Substitutions in a nanobody modeled against an HxlR family regulator

The starting design was a 123-residue nanobody (VHH) that sat against a strand-loop-strand segment of its target, an HxlR family transcriptional regulator from Bacteroidota. All structures and binding outcomes here were computed predictions, not measurements. Numbering is sequential along each chain and follows no antibody scheme.

Target sequence: MNKGEDFIEIQAVLDAFEIIGGKWKFPILYSLCKGKKRFKELEADLQGVSSRALSNALKDLEINGLVSRAAFPTVPVKVEYSLTEYGYELEPVIESIRTWGKQHRKRIFRQP

Starting design: QVQLQESGGGLVQAGGSLRLSCAASGRTFSLLAMGWFRQAPGKEREFVTAILVSNGLTNYADSVKGRFTISRDNAKNTAYLQMNSLKPEDTAVYYCAGVDKNLGDGDYEFVYWGQGTQVTVSS

Here is the predicted structure of the unmutated complex.
Amino acid sequence: MNKGEDFIEIQAVLDAFEIIGGKWKFPILYSLCKGKKRFKELEADLQGVSSRALSNALKDLEINGLVSRAAFPTVPVKVEYSLTEYGYELEPVIESIRTWGKQHRKRIFRQP
Amino acid sequence: QVQLQESGGGLVQAGGSLRLSCAASGRTFSLLAMGWFRQAPGKEREFVTAILVSNGLTNYADSVKGRFTISRDNAKNTAYLQMNSLKPEDTAVYYCAGVDKNLGDGDYEFVYWGQGTQVTVSS
């Protein structure tokens, strides 16, 4: 009985990583926590991301309801990305990853 | 690729009205927005209005606000420009234009263009 319940809990973790796993999804979510961004602004924030990788990650995040894409009928037509209400629920997780990552980086790059 | 064809241009007296149509054909499912631009002789082409395909949100140049109305018939893939209270300065070739949702990375340019329809407003 308890092993069946542990199995369900592991599946929940696997489901989360299926949605938010990969190199760029958390960096995108982190950047969008600071406000809505256009594609070029996200590219600038995430130095080293290819346009294709960014586009694919944004599509995945949009499909999973974490990011929304809004268009405005200006010249040119402007498209902005933002976190959904559901996407903002990940903010504590994003902050935990950032905090742990900063501490891990200090450990690796320790100086005399 | 999308083809755009305008119709409805002509000669009208100042204060009058005209309705322009722009029929879209081809891969119309890729359209993000449709709009109208105009070019008077000796002037640069200027924005008039645009409408988003998905939700009908519109934008108008200040010079036409309150006089012009853009609308769209989604079933016919056709945009309309109702032009009321026309002035001689509205005289121009009017171009229908379209934005492809797959041809841009943040700023999406108008890339589909009709051949234009002449509107002449006499005083």

The binder's framework residues Phe37 and Phe47 lay against target Val75, and CDR1 Leu32 against Val77. In CDR2, Leu52 covered target Ala71, Phe72 and Pro73, while Leu57 and Asn59 met Pro73. In CDR3, Gly106 and Tyr108 formed main-chain hydrogen bonds with target Val79 and Val77, and Asp107 made a salt bridge with Arg38. Each round altered the parent, meaning the best design so far.

When p.Val99Trp, p.Tyr108Ile and p.Phe110Trp were modeled together in round 1, the complex was greatly destabilized. All three CDR3 residues had contacted target Val77, and the variant could not be placed reliably. The tryptophans may have crowded this patch, but no single substitution could be blamed.

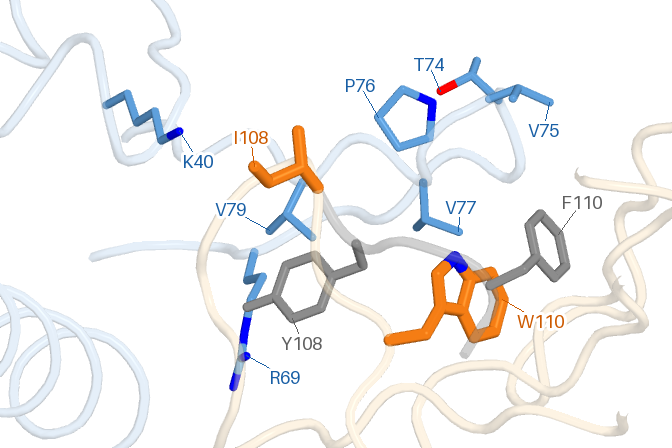
Binder p.Tyr108Ile and p.Phe110Trp near target Arg69, Val75, Val77 and Val79, with old side chains gray, new ones orange and target residues blue. Throughout, dashed lines are the polar contacts of just the one model drawn; a bond that most other predictions lack is treated as absent in the text.

In the p.Gly106Met variant of round 2, the predicted interaction was severely weakened. The glycine had bonded to the main chain of target Val79, whereas the variant had no dependable binding mode. A long nonpolar side chain possibly disturbed this close approach.

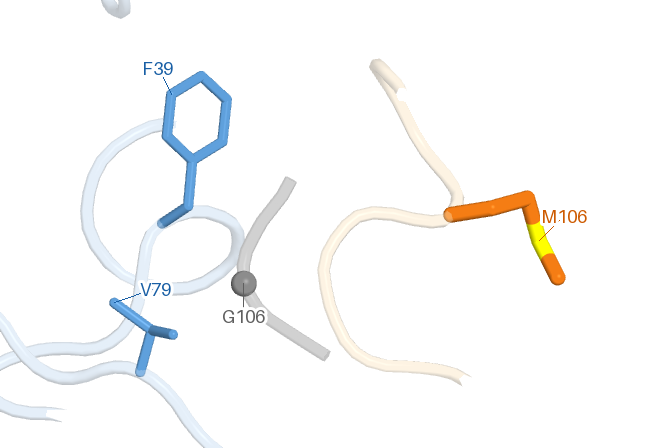
Binder p.Gly106Met beside target Phe39 and Val79, with the variant laid onto the parent's pose.

Per the model, p.Gly106Ala in round 3 probably impaired recognition severely. The arrangement that bonded this residue to target Val79 was no longer predicted with confidence. Since even a methyl group was costly, bulk alone seemed an insufficient explanation.

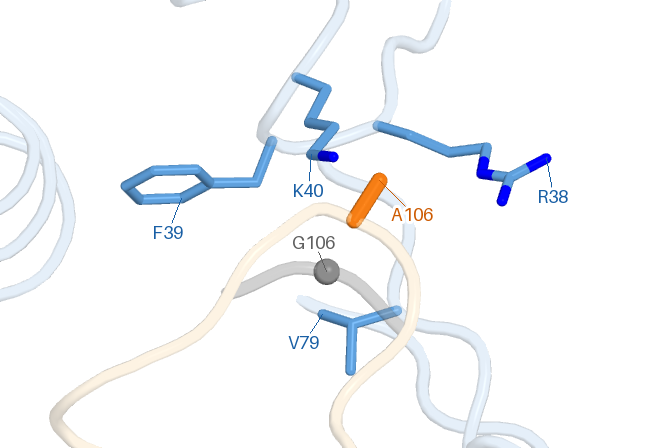
Binder p.Gly106Ala among target Arg38, Phe39, Lys40 and Val79.

Round 4, combining p.Asp105Thr, p.Gly106Ser and p.Tyr108Asp, was a large loss for predicted binding. Asp105 had only grazed target Phe39 and Lys40, but Gly106 had bonded to Val79, and Tyr108 had covered it. No reliable pose emerged. A charge beside that nonpolar residue may have contributed, although the effects were inseparable.

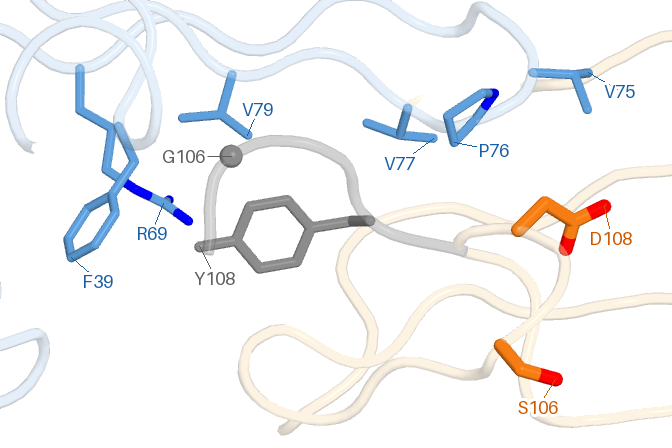
Binder p.Tyr108Asp and p.Gly106Ser near target Phe39, Arg69, Val77 and Val79, overlaid on the parent's pose.

Owing to p.Tyr108Leu in round 5, the modeled complex strengthened, and this variant became the parent. Leucine gave up the tyrosine's hydrogen bond to target Arg69 but kept the main-chain bond to Val77 and the contact with Val79. The backbones of binder Lys101 and Gly104 now bonded to Arg69, suggesting that the loop had resettled favorably. Binder Leu32 shifted from target Val77 to Ala71, and Gly106 lost its bond to Val79.

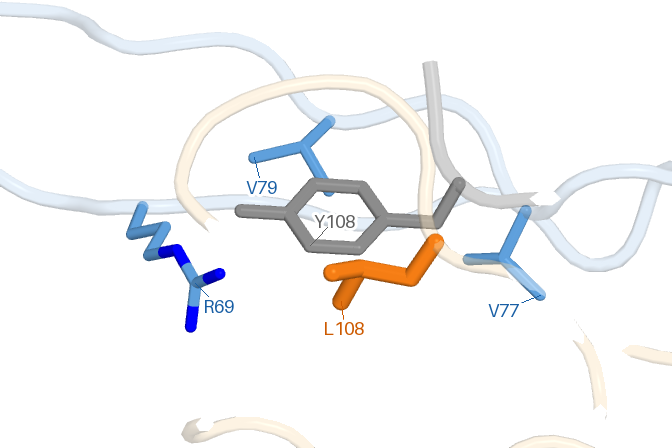
Binder p.Tyr108Leu with target Arg69, Val77 and Val79.

In round 6, p.Thr58Ile in CDR2 had a neutral influence on predicted binding and was not retained. Both side chains merely brushed target Pro73. Neighboring binder Leu57 gained contact with target Phe72, without evident benefit.

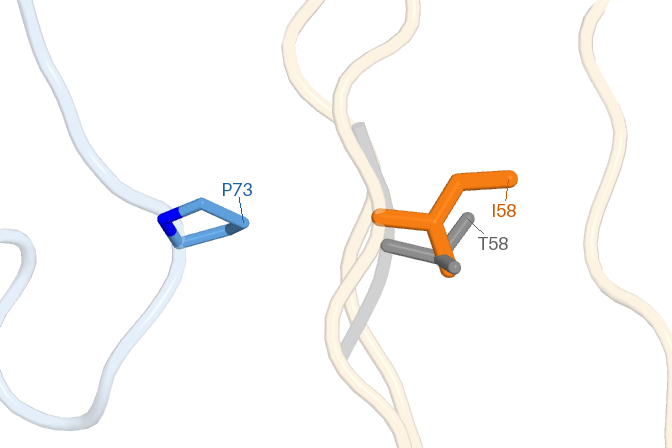
Binder p.Thr58Ile near target Pro73.

When p.Val99Asp, p.Lys101Gln and p.Leu108Phe were modeled in round 7, the complex was strongly destabilized. In the parent, Val99 had rested on target Val77, the Lys101 backbone had bonded to Arg69, and Leu108 had covered Val79. The variant's position was uncertain. Burying aspartate against valine would be unfavorable, but that effect was not isolated.

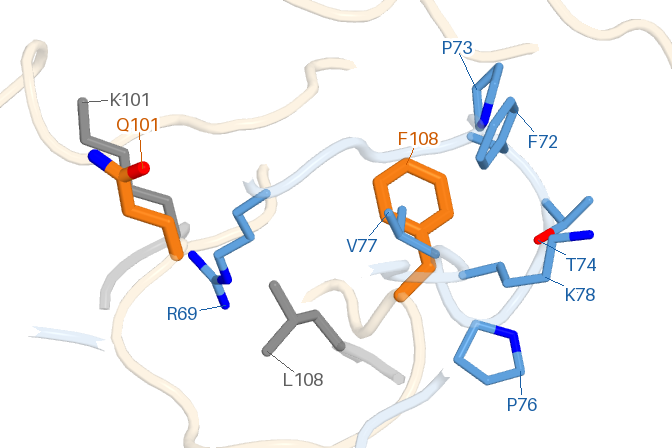
Binder p.Leu108Phe and p.Lys101Gln near target Arg69, Pro76 and Val77, superposed on the parent's pose.

In the p.Phe110Pro variant of round 8, the predicted interaction was weakened. Phe110 had touched target Thr74 and Val75 only lightly in this parent, and proline kept no consistent contact. Losing the aromatic ring or constraining the backbone could have been responsible.

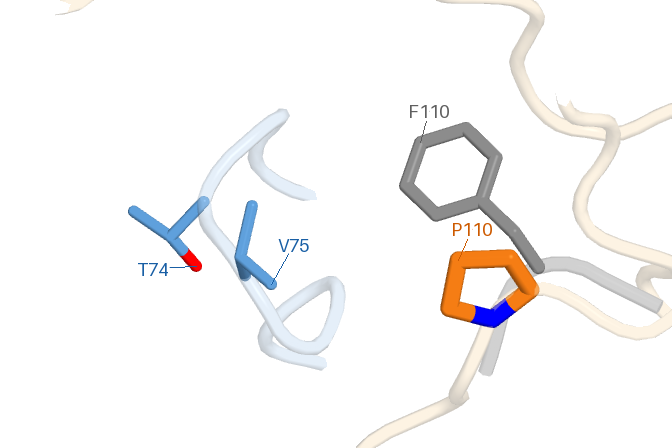
Binder p.Phe110Pro near target Thr74 and Val75.

Per the model, p.Asp105Ile, p.Asp107Leu and p.Leu108Ile in round 9 probably impaired recognition severely. In this parent, Asp105 lay against target Phe39 and hydrogen-bonded to Ser55 and, through its backbone, to Tyr81, while Asp107 paired with Arg38. The variant found no convincing pose. Nonpolar side chains could replace neither carboxylate's bonding, a plausible cause, although Leu108 on target Val79 had changed too.

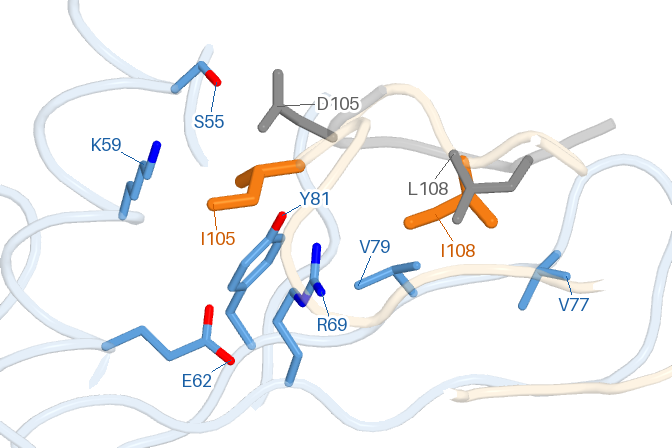
Binder p.Asp105Ile and p.Leu108Ile near target Ser55, Val77, Val79 and Tyr81.

In round 10, p.Leu108Phe alone was a large loss for predicted binding. Leucine had engaged target Val77 and Val79, whereas the phenylalanine variant could not be positioned with confidence. This substitution could thus have sufficed for the loss in round 7. Size alone did not explain it, since tyrosine had been accommodated, perhaps because its hydroxyl could bond to Arg69.

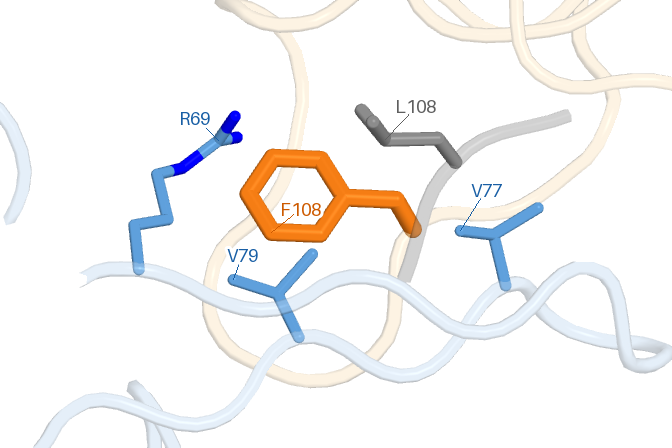
Binder p.Leu108Phe with target Arg69, Val77 and Val79.

Owing to p.Leu108Glu in round 11, the modeled complex weakened sharply and lacked a trustworthy pose. Despite the nearby target Arg69, a carboxylate was probably a poor replacement for leucine's nonpolar contact with Val79.

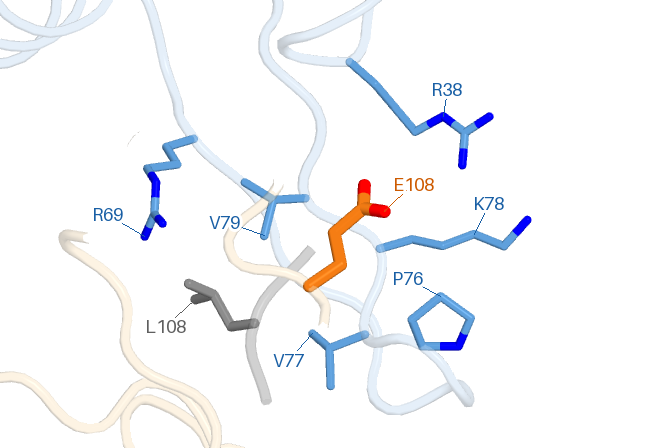
Binder p.Leu108Glu near target Arg38, Arg69, Val77 and Val79.

In round 12, p.Leu52Ile in CDR2 favored predicted binding and was carried forward. Isoleucine covered target Ala71, Phe72 and Pro73 as leucine had, and binder Leu57 gained contact with Phe72. That contact had brought no benefit in round 6, so the contacts did not fully explain the gain. The different branching may have fitted this nonpolar surface better.

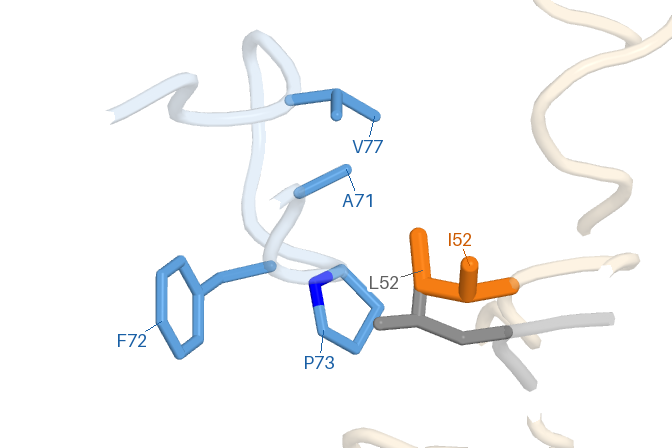
Binder p.Leu52Ile with target Ala71, Phe72, Pro73 and Val77.

When p.Phe110Val was modeled in round 13, the complex was greatly destabilized. Phe110 rested on target Val77 in the new parent, and the variant had no well-defined placement. Valine, though nonpolar, may have been too short to substitute for the ring.

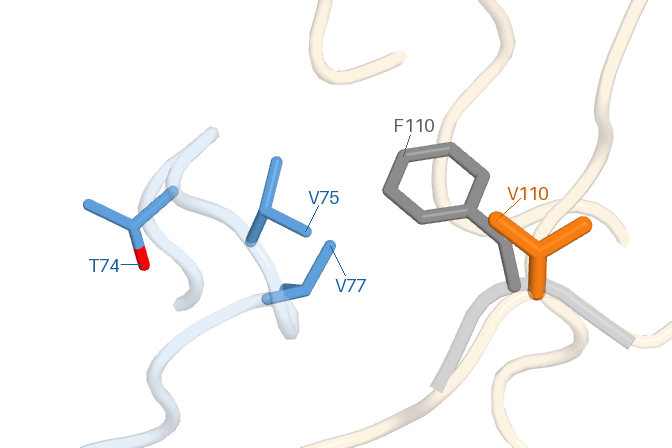
Binder p.Phe110Val near target Thr74, Val75 and Val77.

In the p.Thr58His variant of round 14, the predicted interaction was preserved, and the parent stood. Histidine, like threonine, only skimmed target Pro73, consistent with a peripheral position.

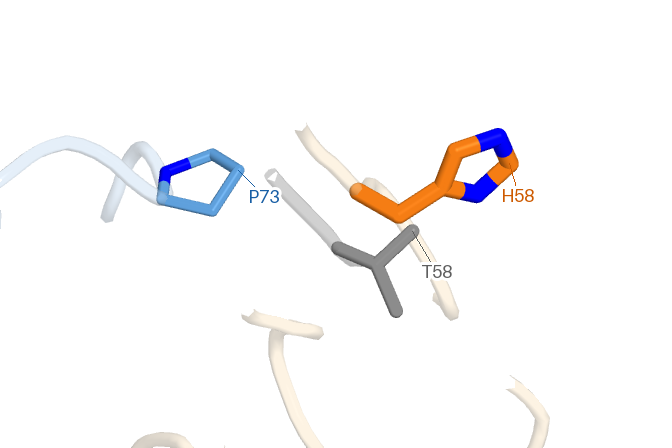
Binder p.Thr58His near target Pro73.

Per the model, p.Phe110Gly in round 15 probably impaired recognition severely. Glycine removed the side chain that had lain on target Val77, and no credible pose remained. Together with the proline and valine results, this suggested a preference for an aromatic ring.

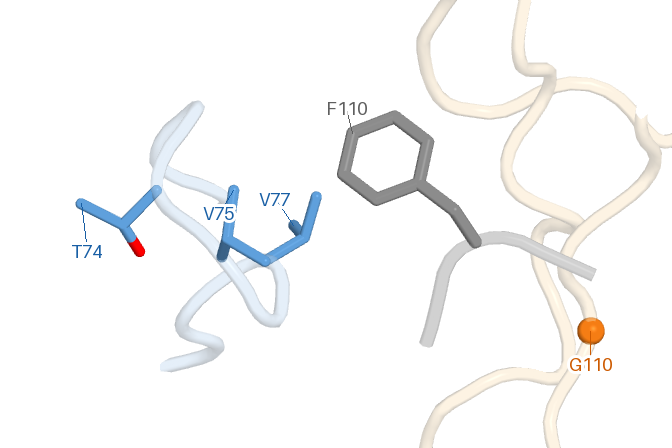
Binder p.Phe110Gly near target Thr74, Val75 and Val77, laid onto the parent's pose.

Round 16, combining p.Thr58Arg, p.Gly106Asp and p.Phe110Tyr, was a gain for predicted binding, and all three were kept. Arg58 remained marginal to target Pro73. Where Gly106 had only grazed target Phe39 and Val79, Asp106 formed a salt bridge and a backbone hydrogen bond with Arg38, bonded to the Phe39 backbone, lay against Phe39 and Lys40, and restored the main-chain bond to Val79. Tyr110 kept the Val77 contact, added Val75 and hydrogen-bonded to the Thr74 backbone. Charge complementarity may explain why aspartate was accepted where alanine and methionine were not, although the parent also differed. No substitution could be credited individually.

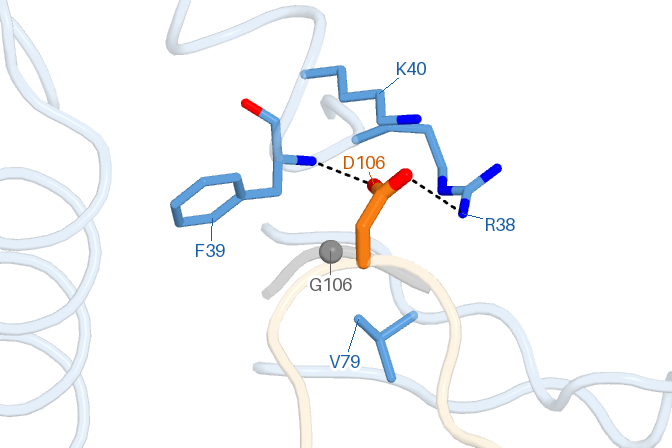
Binder p.Gly106Asp with target Arg38, Phe39, Lys40 and Val79.

This variant was the best overall, carrying p.Leu52Ile, p.Thr58Arg, p.Gly106Asp, p.Tyr108Leu and p.Phe110Tyr. Its predicted binding far exceeded that of the start, and its interface was modeled with moderate confidence.

Final design: QVQLQESGGGLVQAGGSLRLSCAASGRTFSLLAMGWFRQAPGKEREFVTAIIVSNGLRNYADSVKGRFTISRDNAKNTAYLQMNSLKPEDTAVYYCAGVDKNLGDDDLEYVYWGQGTQVTVSS

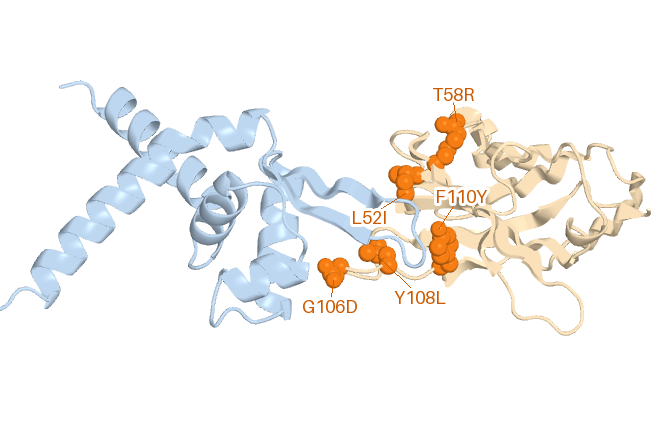
The final complex, with the target pale blue, the binder pale orange and side chains differing from the start as orange spheres.

Overall, the predictions favored nonpolar cover for the target segment from Ala71 to Val79, flanked by polar bonds. On the binder, this meant isoleucine at 52 over target Ala71 to Pro73, leucine at 108 on Val79, and phenylalanine or tyrosine at 110 near Val75 and Val77, supported by Phe37, Phe47 and Val99. The best model placed aspartates at binder positions 105 to 107, facing target Ser55 and Arg38, and used CDR3 backbone bonds to Arg69, Val77 and Val79. Binder position 58 tolerated varied side chains. The predictions disfavored alanine or methionine at 106, phenylalanine or glutamate at 108, and proline, valine or glycine at 110. Replacing Val99 or making Asp105 and Asp107 nonpolar also fared badly, though only in combinations.